The target is HypA, a maturation factor that helps deliver nickel to hydrogenases. The site considered here is a largely helical surface that includes its N-terminus and adjoining loops.

Target sequence: MHELGVVFRIIDDLTELGKENEIEKIHTVTLQLGEVSGVVPSLLTDAWKWAADRTELMKGAELIIETLPAVTYCEDCKCEYETVAHGKICPNCGSEHTYLLRGNEFLIKEISAT

Starting nanobody sequence: QVQLQESGGGLVQAGGSLRLSCAASGYTGIFDAMAWYRQAPGKEREFVAAITWEGTTDYADSVKGRFTISRDNAKNTVYLQMNSLKPEDTAVYYCAALDLSGGIAKRYWGQGTQVTVSS

Backbone model:
């Protein structure tokens, strides 16, 4: 589990954004979180609240989490498929020459601010 | 001026142990959190472990059970005890400190210390 690490990266990004755009207050942060990231949403929200409440820029800001589906690519048949449903083995051709294309990351989708 | 200095890196054989230290200078008070990150050649910097001023810890799944983070608030120093090291742990390890007290989040980075685990 690495929820504090994710929160620290979000705080860094939002602090820089606030400086660049002269933002006084952030009210909501919408985060897209990959479904195979290994990050537990409830623990992330707790870590966020702890960190955000210690800054003036983000105090009281709500974290909204949207789950991103994980997608795997098959190198043999050049298809994309849902990672959770099938895992390492391509459902089209049975190949194990596959890799995760997305779904282990997080992204700040949007913020509301004044 | 805040400065973070890592020490304790080096070459070690697989299964061995290292203890990293990171001392902060130029800061009055206690950082809200201190953390370790690492960056292997050709990879992005990744989170390793963090500890809050209250003592709450968090670990990356790849190091949980093998690494232990601790801090000495009086010395503004954070430690990383690394046991059962694997070649995959080879990386430059960076210390970070987080100051949230000024209303704007500030993160400070050390210069890094090389850890090399031979097979």
């Amino acid at each position: 589990m690495h929820e504090l690490g994710v929160v620290f990266r979000i705080i860094d990004d939002l602090t820089e954004l606030g400086k660049e755009n002269e933002i006084e207050k952030i009210h909501t942060v919408t985060l897209q979180l990959g479904e195979v990231s290994g990050v537990v949403p409830s623990l992330l929200t707790d870590a966020w609240k702890w960190a955000a409440d210690r800054t003036e820029l983000m105090k009281g800001a709500e974290l909204i989490i949207e789950t991103l589906p994980a997608v795997t690519y098959c190198e043999d048949c050049k298809c994309e498929y849902e990672t959770v449903a099938h895992g390492k083995i391509c459902p089209n051709c049975g190949s194990e020459h596959t890799y995760l294309l997305r779904g282990n990351e997080f992204l700040i989708k949007e913020i509301s601010a004044t | 001026q805040v400065q973070l200095q890592e020490s304790g890196g080096g070459l070690v054989q697989a299964g061995g142990s290292l203890r990293l230290s990171c001392a902060a200078s130029g800061y009055t008070g206690i950082f809200d959190a201190m953390a370790w990150y690492r960056q292997a050649p050709g990879k992005e910097r990744e989170f390793v472990a963090a500890i809050t001023w209250e003592g709450t810890t968090d670990y990356a799944d790849s190091v949980k059970g093998r690494f232990t983070i601790s801090r000495d608030n009086a010395k503004n120093t954070v430690y990383l005890q690394m046991n059962s090291l694997k070649p995959e742990d080879t990386a430059v390890y960076y210390c970070a400190a987080l100051d949230l007290s000024g209303g704007i989040a500030k993160r400070y980075w050390g210069q890094g210390t090389q850890v090399t685990v031979s097979s």

Residues are numbered sequentially along each chain, not by an antibody scheme. All structures and binding outcomes here come from computation, not measurement.

## Trial 1: A50→L

Q: The starting design, our current lead, has no reliably modelled pose, so its contacts are unknown. Is its CDR2 variant A50→L a poorer binder of HypA?

A: Yes, a poorer binder is predicted. Its pose is also uncertain, so contacts offer no explanation.

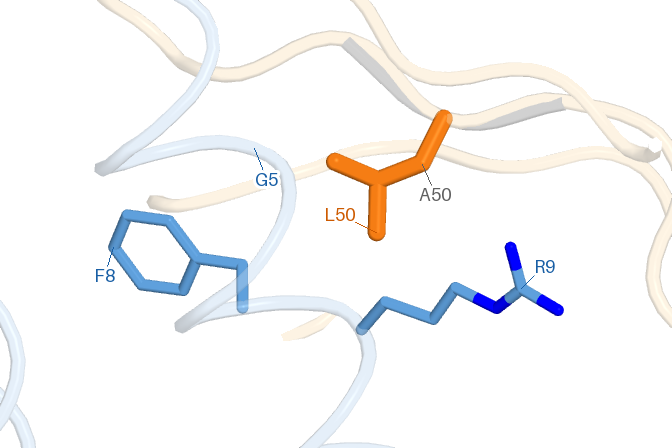
A50→L near target G5, F8 and R9, with the old side chain gray, the new one orange and target residues blue. Throughout, dashed lines are the polar contacts of just the one model drawn; the description keeps to bonds found in a majority of the models.

## Trial 2: R107→Y

Q: Where does R107→Y, trading a positive charge in CDR3 for an aromatic ring, land relative to the current lead?

A: Below it in predicted binding, again without a dependable pose.

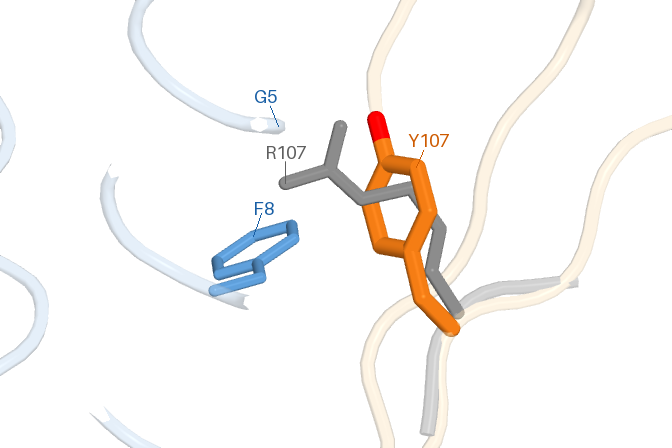
R107→Y, overlaid near target G5 and F8.

## Trial 3: Y59→F

Q: Would Y59→F, which removes a hydroxyl from CDR2, be a step backward?

A: No, the prediction is more like standing still. The pose stays unsettled, and the mutation is not kept.

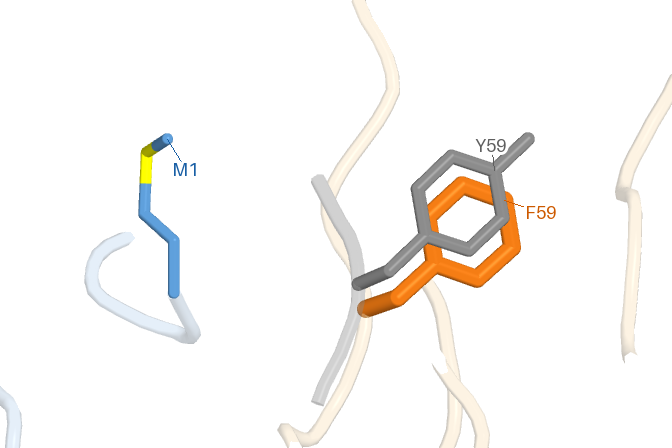
Y59→F beside target M1.

## Trial 4: I104→E/R107→G

Q: Is I104→E/R107→G, which makes CDR3 more negative, expected to increase affinity?

A: No; a decrease is expected. We cannot tell which mutation is responsible.

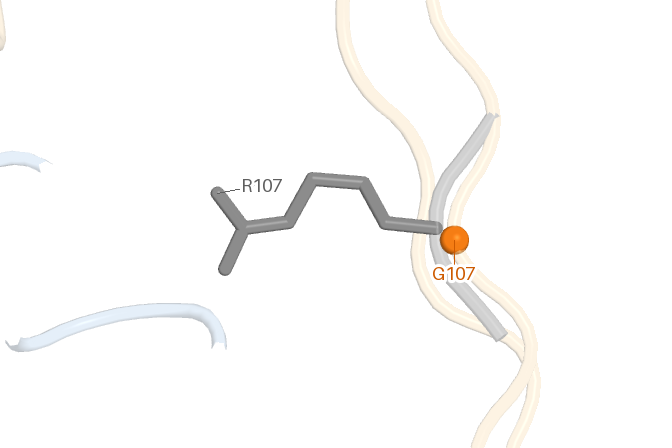
R107→G, with no target residue near enough to draw.

## Trial 5: Y59→A/L100→N

Q: True or false: Y59→A/L100→N, removing a CDR2 ring and making a CDR3 leucine polar, changes binding very little?

A: False; predicted binding deteriorates. Lost hydrophobic surface could matter, but no trustworthy pose supports that guess.

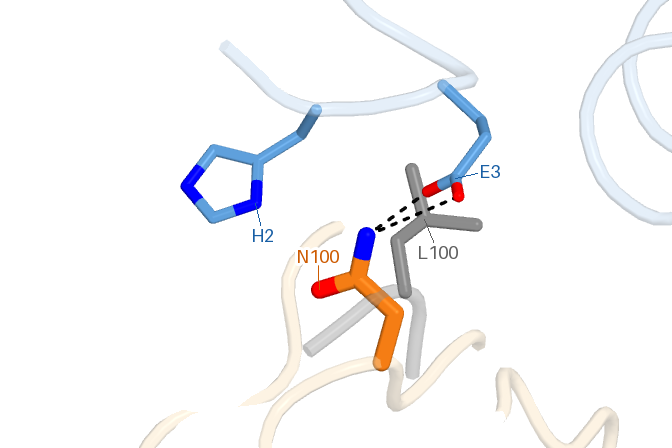
L100→N, overlaid near target H2 and E3.

## Trial 6: D32→L

Q: Is the D32→L variant, with a hydrocarbon replacing a CDR1 carboxylate, a poorer binder than the current lead?

A: Yes, it is predicted to be poorer, and its placement on the target is unclear.

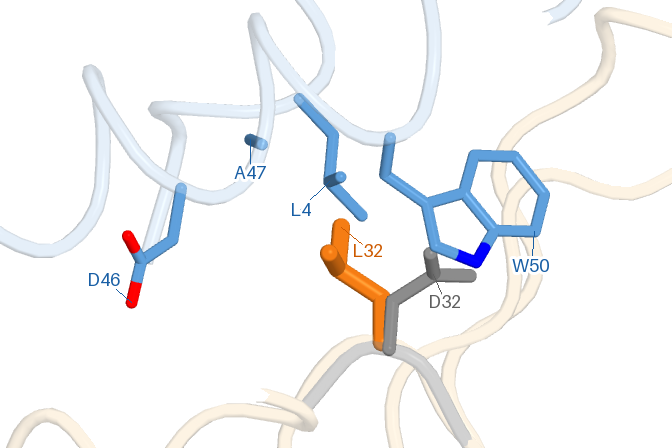
D32→L, overlaid near target L4, D46, A47 and W50.

## Trial 7: A35→Y

Q: Where does A35→Y, which adds considerable bulk to CDR1, land relative to the current lead?

A: Below it in computed binding, with no reliable contacts to say why.

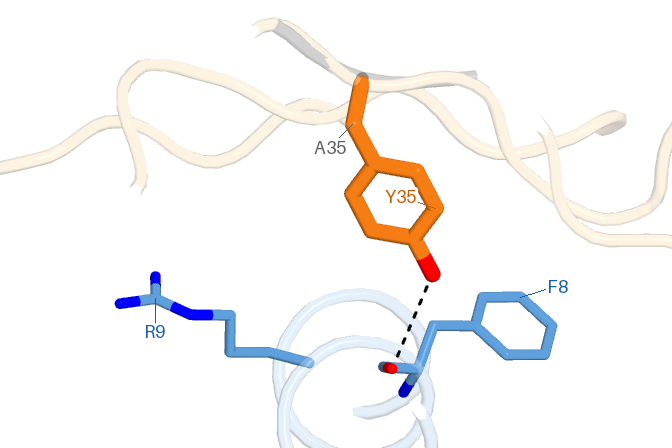
A35→Y, overlaid near target F8 and R9.

## Trial 8: E54→F/L100→Y

Q: Would E54→F/L100→Y, placing aromatic rings in CDR2 and CDR3, be a step backward?

A: Yes, modelled binding worsens, and the pose remains doubtful. The starting design is still the current lead.

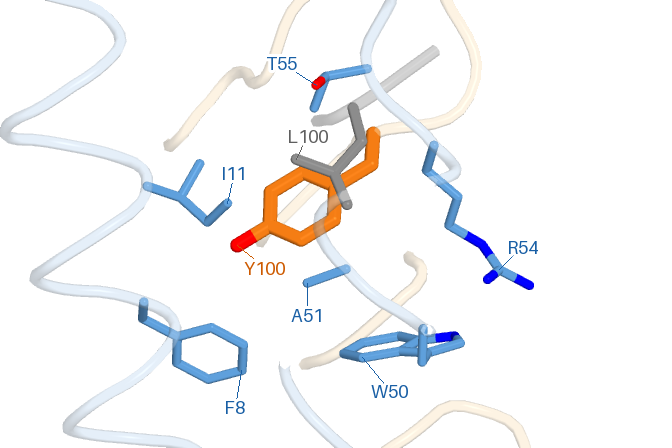
L100→Y among target F8, I11, W50, A51, R54 and T55.

## Trial 9: G103→L

Q: G103→L gives a side chain to a flexible CDR3 position whose contacts are unknown. Is it expected to increase affinity?

A: Yes, an increase is expected, and this variant becomes the current lead. A credible pose now appears, with the binder's L103 backbone hydrogen bonding to target T55 and to the backbone of target L57. Since these bonds use the main chain, the benefit may come from restraining the loop: glycine allows many conformations that other residues exclude.

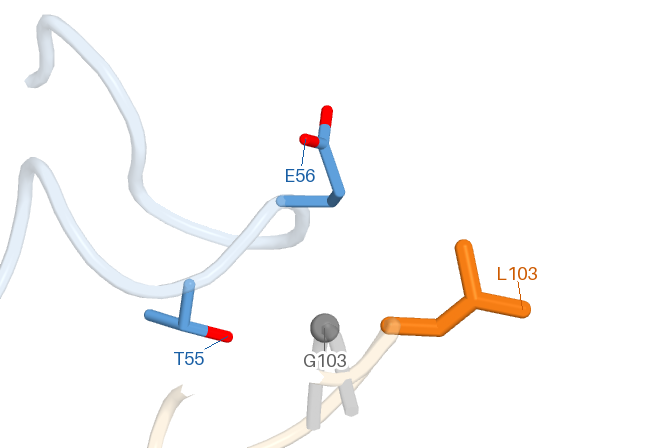
G103→L beside target T55 and E56.

## Trial 10: A105→H

Q: In CDR3, A105 only grazes target I11, T15 and T55. True or false: A105→H changes binding very little?

A: True, as predicted, so alanine stays. The histidine lies against target I11, D12 and T15, hydrogen bonding to the last two. However, binder L103 loses its backbone bonds and binder R107 stops packing against target F8, so gains and losses may cancel.

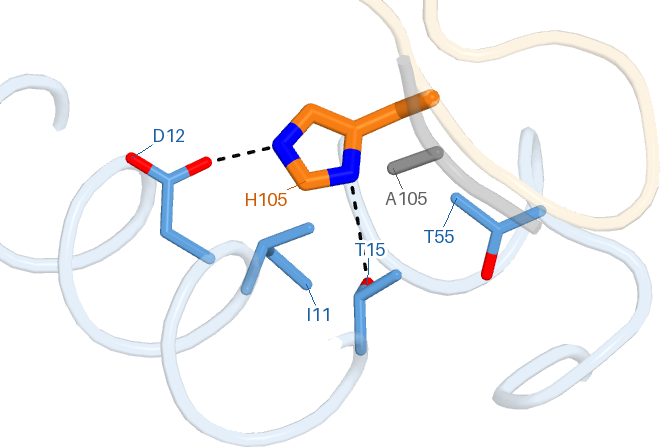
A105→H with target I11, D12, T15 and T55.

## Trial 11: D32→W/D58→R

Q: Binder D32 rests against target W50 and R54, forming a salt bridge with the latter. In CDR2, D58 contacts target H2 and L4 and hydrogen bonds to the backbone of E3 and L4, despite E3's nearby negative charge. Is D32→W/D58→R a poorer binder?

A: Yes, far poorer by prediction, and the pose becomes unreliable. Arginine might seem to suit target E3, but neither new side chain can accept hydrogen bonds as aspartate does. Either mutation, or both, could be responsible.

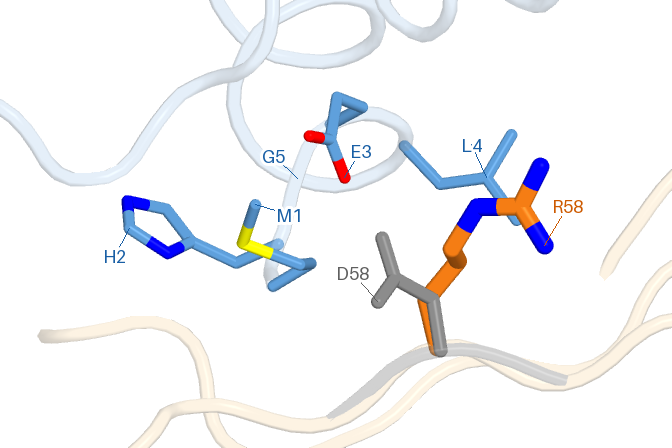
D58→R, overlaid near target M1, H2, E3, L4 and G5.

## Trial 12: T52→L

Q: In CDR2, T52 sits against target W50. Where does T52→L land relative to the current lead?

A: Far below it in predicted binding, with no convincing pose left. The longer leucine probably does not fit where compact threonine meets the ring.

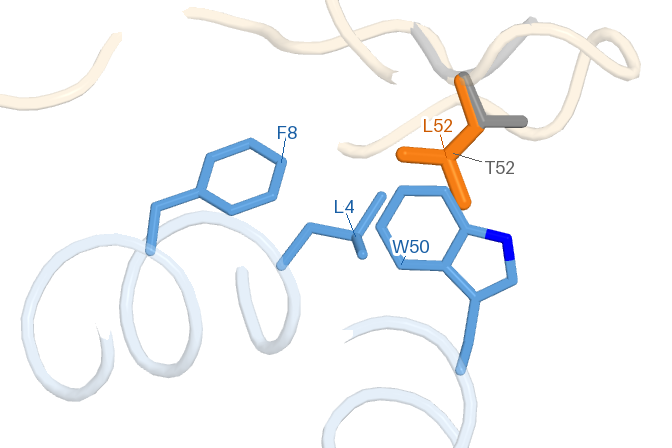
T52→L, overlaid near target L4, F8 and W50.

## Trial 13: Y59→F with L103 present

Q: In the current lead, binder Y59 brushes target M1 and H2. Would Y59→F be a step backward here?

A: No, computed binding again stands still, and tyrosine stays. The phenylalanine makes a backbone-to-backbone hydrogen bond with target M1. The hydroxyl appears dispensable in both backgrounds.

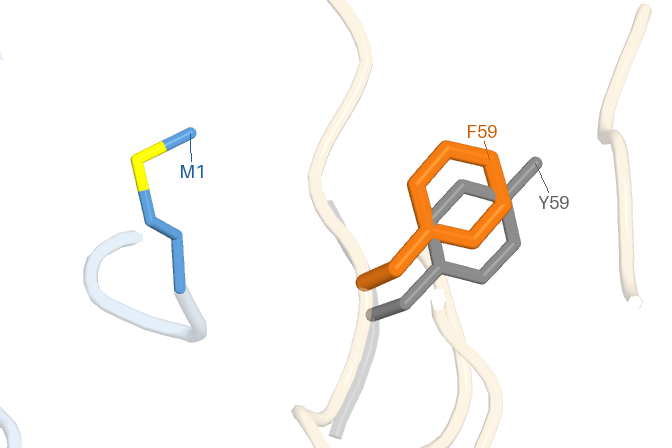
Y59→F next to target M1.

## Trial 14: D32→V

Q: Is D32→V, at the binder aspartate that touches target W50 and pairs with target R54, expected to increase affinity?

A: No; a large decrease is expected, and the binder can no longer be placed reliably. This single mutation points to the lost salt bridge as the likely cause. Leucine and tryptophan, also uncharged, likewise appear here only in variants that fare worse.

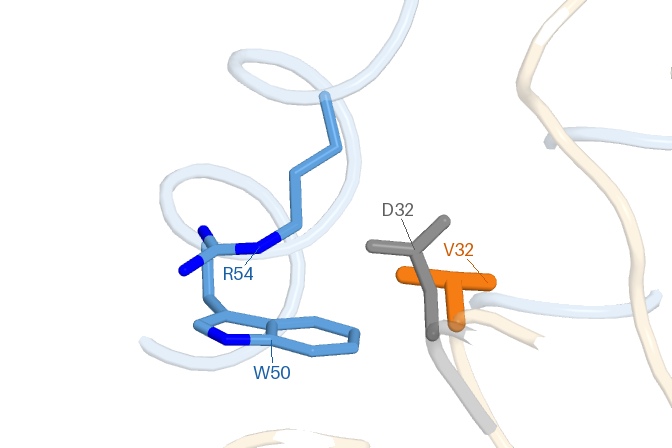
D32→V beside target W50 and R54.

## Trial 15: A50→V

Q: Binder A50 meets target F8. True or false: compared with the current lead, A50→V changes binding very little?

A: True in the prediction, and alanine is retained. Valine reaches target L4 as well as F8, while binder D61 and L100 gain contact with target H2 and T55, respectively. Binder F47 leaves target H2, however, and binder L103 loses its backbone bonds. The added bulk seems to redistribute contacts without net benefit.

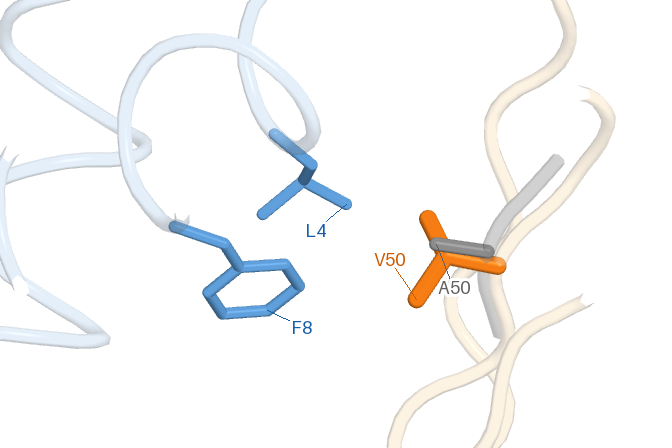
A50→V with target L4 and F8.

## Trial 16: W53→M

Q: In CDR2, W53 makes only glancing contact with target W50 and R54. Is the W53→M variant a poorer binder?

A: No, it is predicted to be a far better binder, and becomes the current lead. Methionine merely skims target R54, so contacts do not explain the gain. Perhaps a slimmer, flexible side chain lets its neighbours settle more easily.

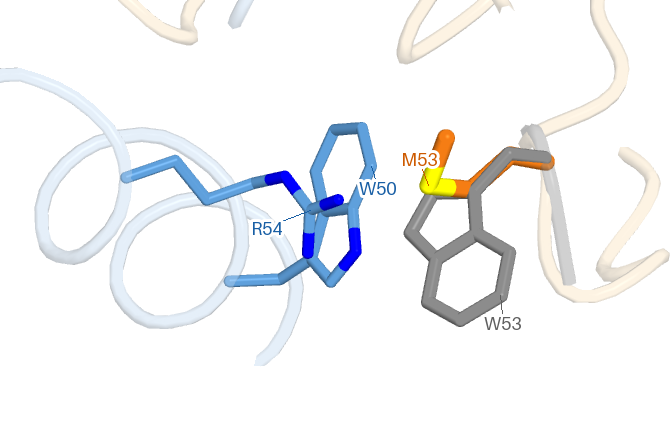
W53→M near target W50 and R54.

## Trial 17: L103→D

Q: Binder L103 now leans on target E56 and shares a backbone hydrogen bond with target L57. Where does L103→D land?

A: On par in predicted binding, so leucine stays. Aspartate keeps the bond to target L57 and adds one from its backbone to target T55. That such different residues perform alike suggests loop shape matters more here than side-chain chemistry.

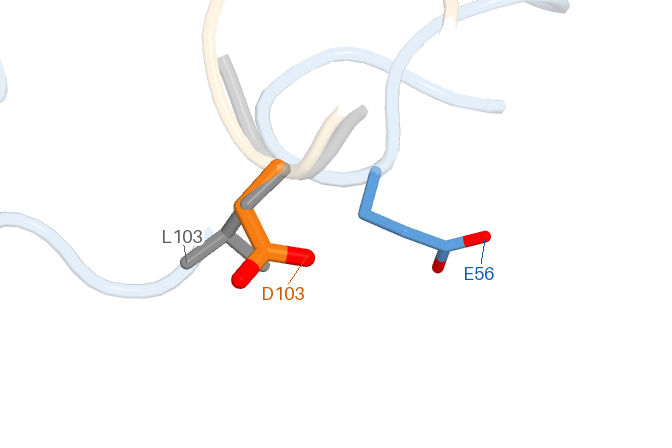
L103→D beside target E56.

## Trial 18: L98→W/I104→Y

Q: In CDR3, L98 contacts target F8, while I104 lies against target T15, K19 and L57. Would L98→W/I104→Y be a step backward?

A: No, a predicted step forward, and both mutations enter the current lead. Binder W98 keeps the F8 contact and hydrogen bonds to target D12. Binder Y104 retains isoleucine's partners, adds target G18, and hydrogen bonds to the backbone of target G18 and I23.

Elsewhere, binder L100 gains a backbone bond to target T55, and binder L103 shifts from target E56 to E24 and L57. Binder D32 loses contact with target W50, and binder R107 loses a bond to target F8's backbone. Both new rings combine hydrophobic surface with a hydrogen bond donor, which plausibly helps, though neither can be credited alone.

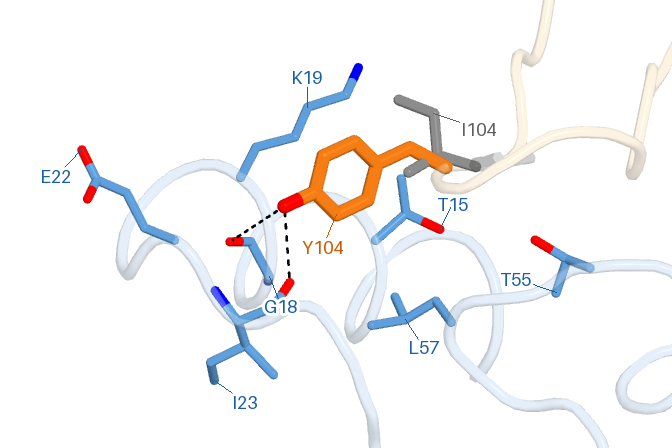
I104→Y among target T15, G18, K19, E22, I23, T55 and L57.

## Trial 19: L100→F/L103→R

Q: Binder L100 nestles against target W50, A51 and R54, and binder L103 against target E24 and L57. Both backbones bond to target T55, and L103's also to L57. Is L100→F/L103→R expected to increase affinity?

A: No; essentially no change is expected, and the leucines stay. Phenylalanine extends its packing to target F8 and T55, while arginine bonds to target E24's backbone. The leucines' backbone bonds disappear, as do the bonds from binder G102 to target T55 and binder Y104 to target G18, and binder D32's packing against target R54. These losses may offset the new contacts.

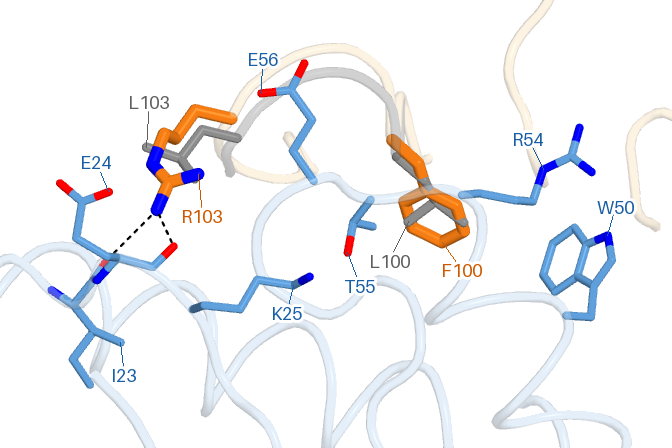
L100→F/L103→R with target I23, E24, K25, W50, R54, T55 and E56.

## The resulting design

The overall best is the trial 18 variant, carrying W53→M/L98→W/G103→L/I104→Y. It is predicted to bind far better than the starting design, with a confidently modelled interface.

Final sequence: QVQLQESGGGLVQAGGSLRLSCAASGYTGIFDAMAWYRQAPGKEREFVAAITMEGTTDYADSVKGRFTISRDNAKNTVYLQMNSLKPEDTAVYYCAAWDLSGLYAKRYWGQGTQVTVSS

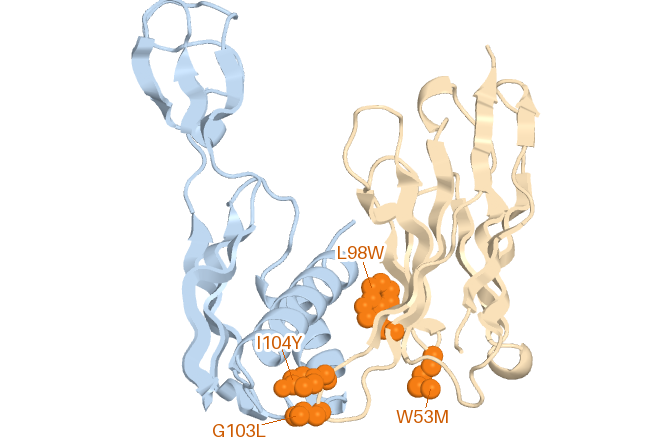
The final complex, with the target pale blue, the binder pale orange and side chains that differ from the start as orange spheres.

## What HypA wants from a binder

The predictions favor hydrophobic cover for target L4, F8 and W50, supplied by compact binder residues A33, A50 and T52 and the larger W98 and L100. Complementary charges border this patch: binder D32 and E54 pair with target R54, and binder R107 with target D12. Binder D58 holds the target's N-terminal backbone.

In the binder's CDR3, they favor a non-glycine residue at 103, where the main chain runs along target T55 to L57, and the hydrogen-bonding aromatics W98 and Y104, tested as a pair. At binder position 53, they strongly prefer methionine to tryptophan.

They argue against hydrophobic replacements for binder D32, leucine at 52 and, on the less certain evidence of the starting design, bulky residues at 35 and 50 or loss of R107. Extra contacts bring no predicted advantage in the variants that also give up CDR3's backbone bonds to the target.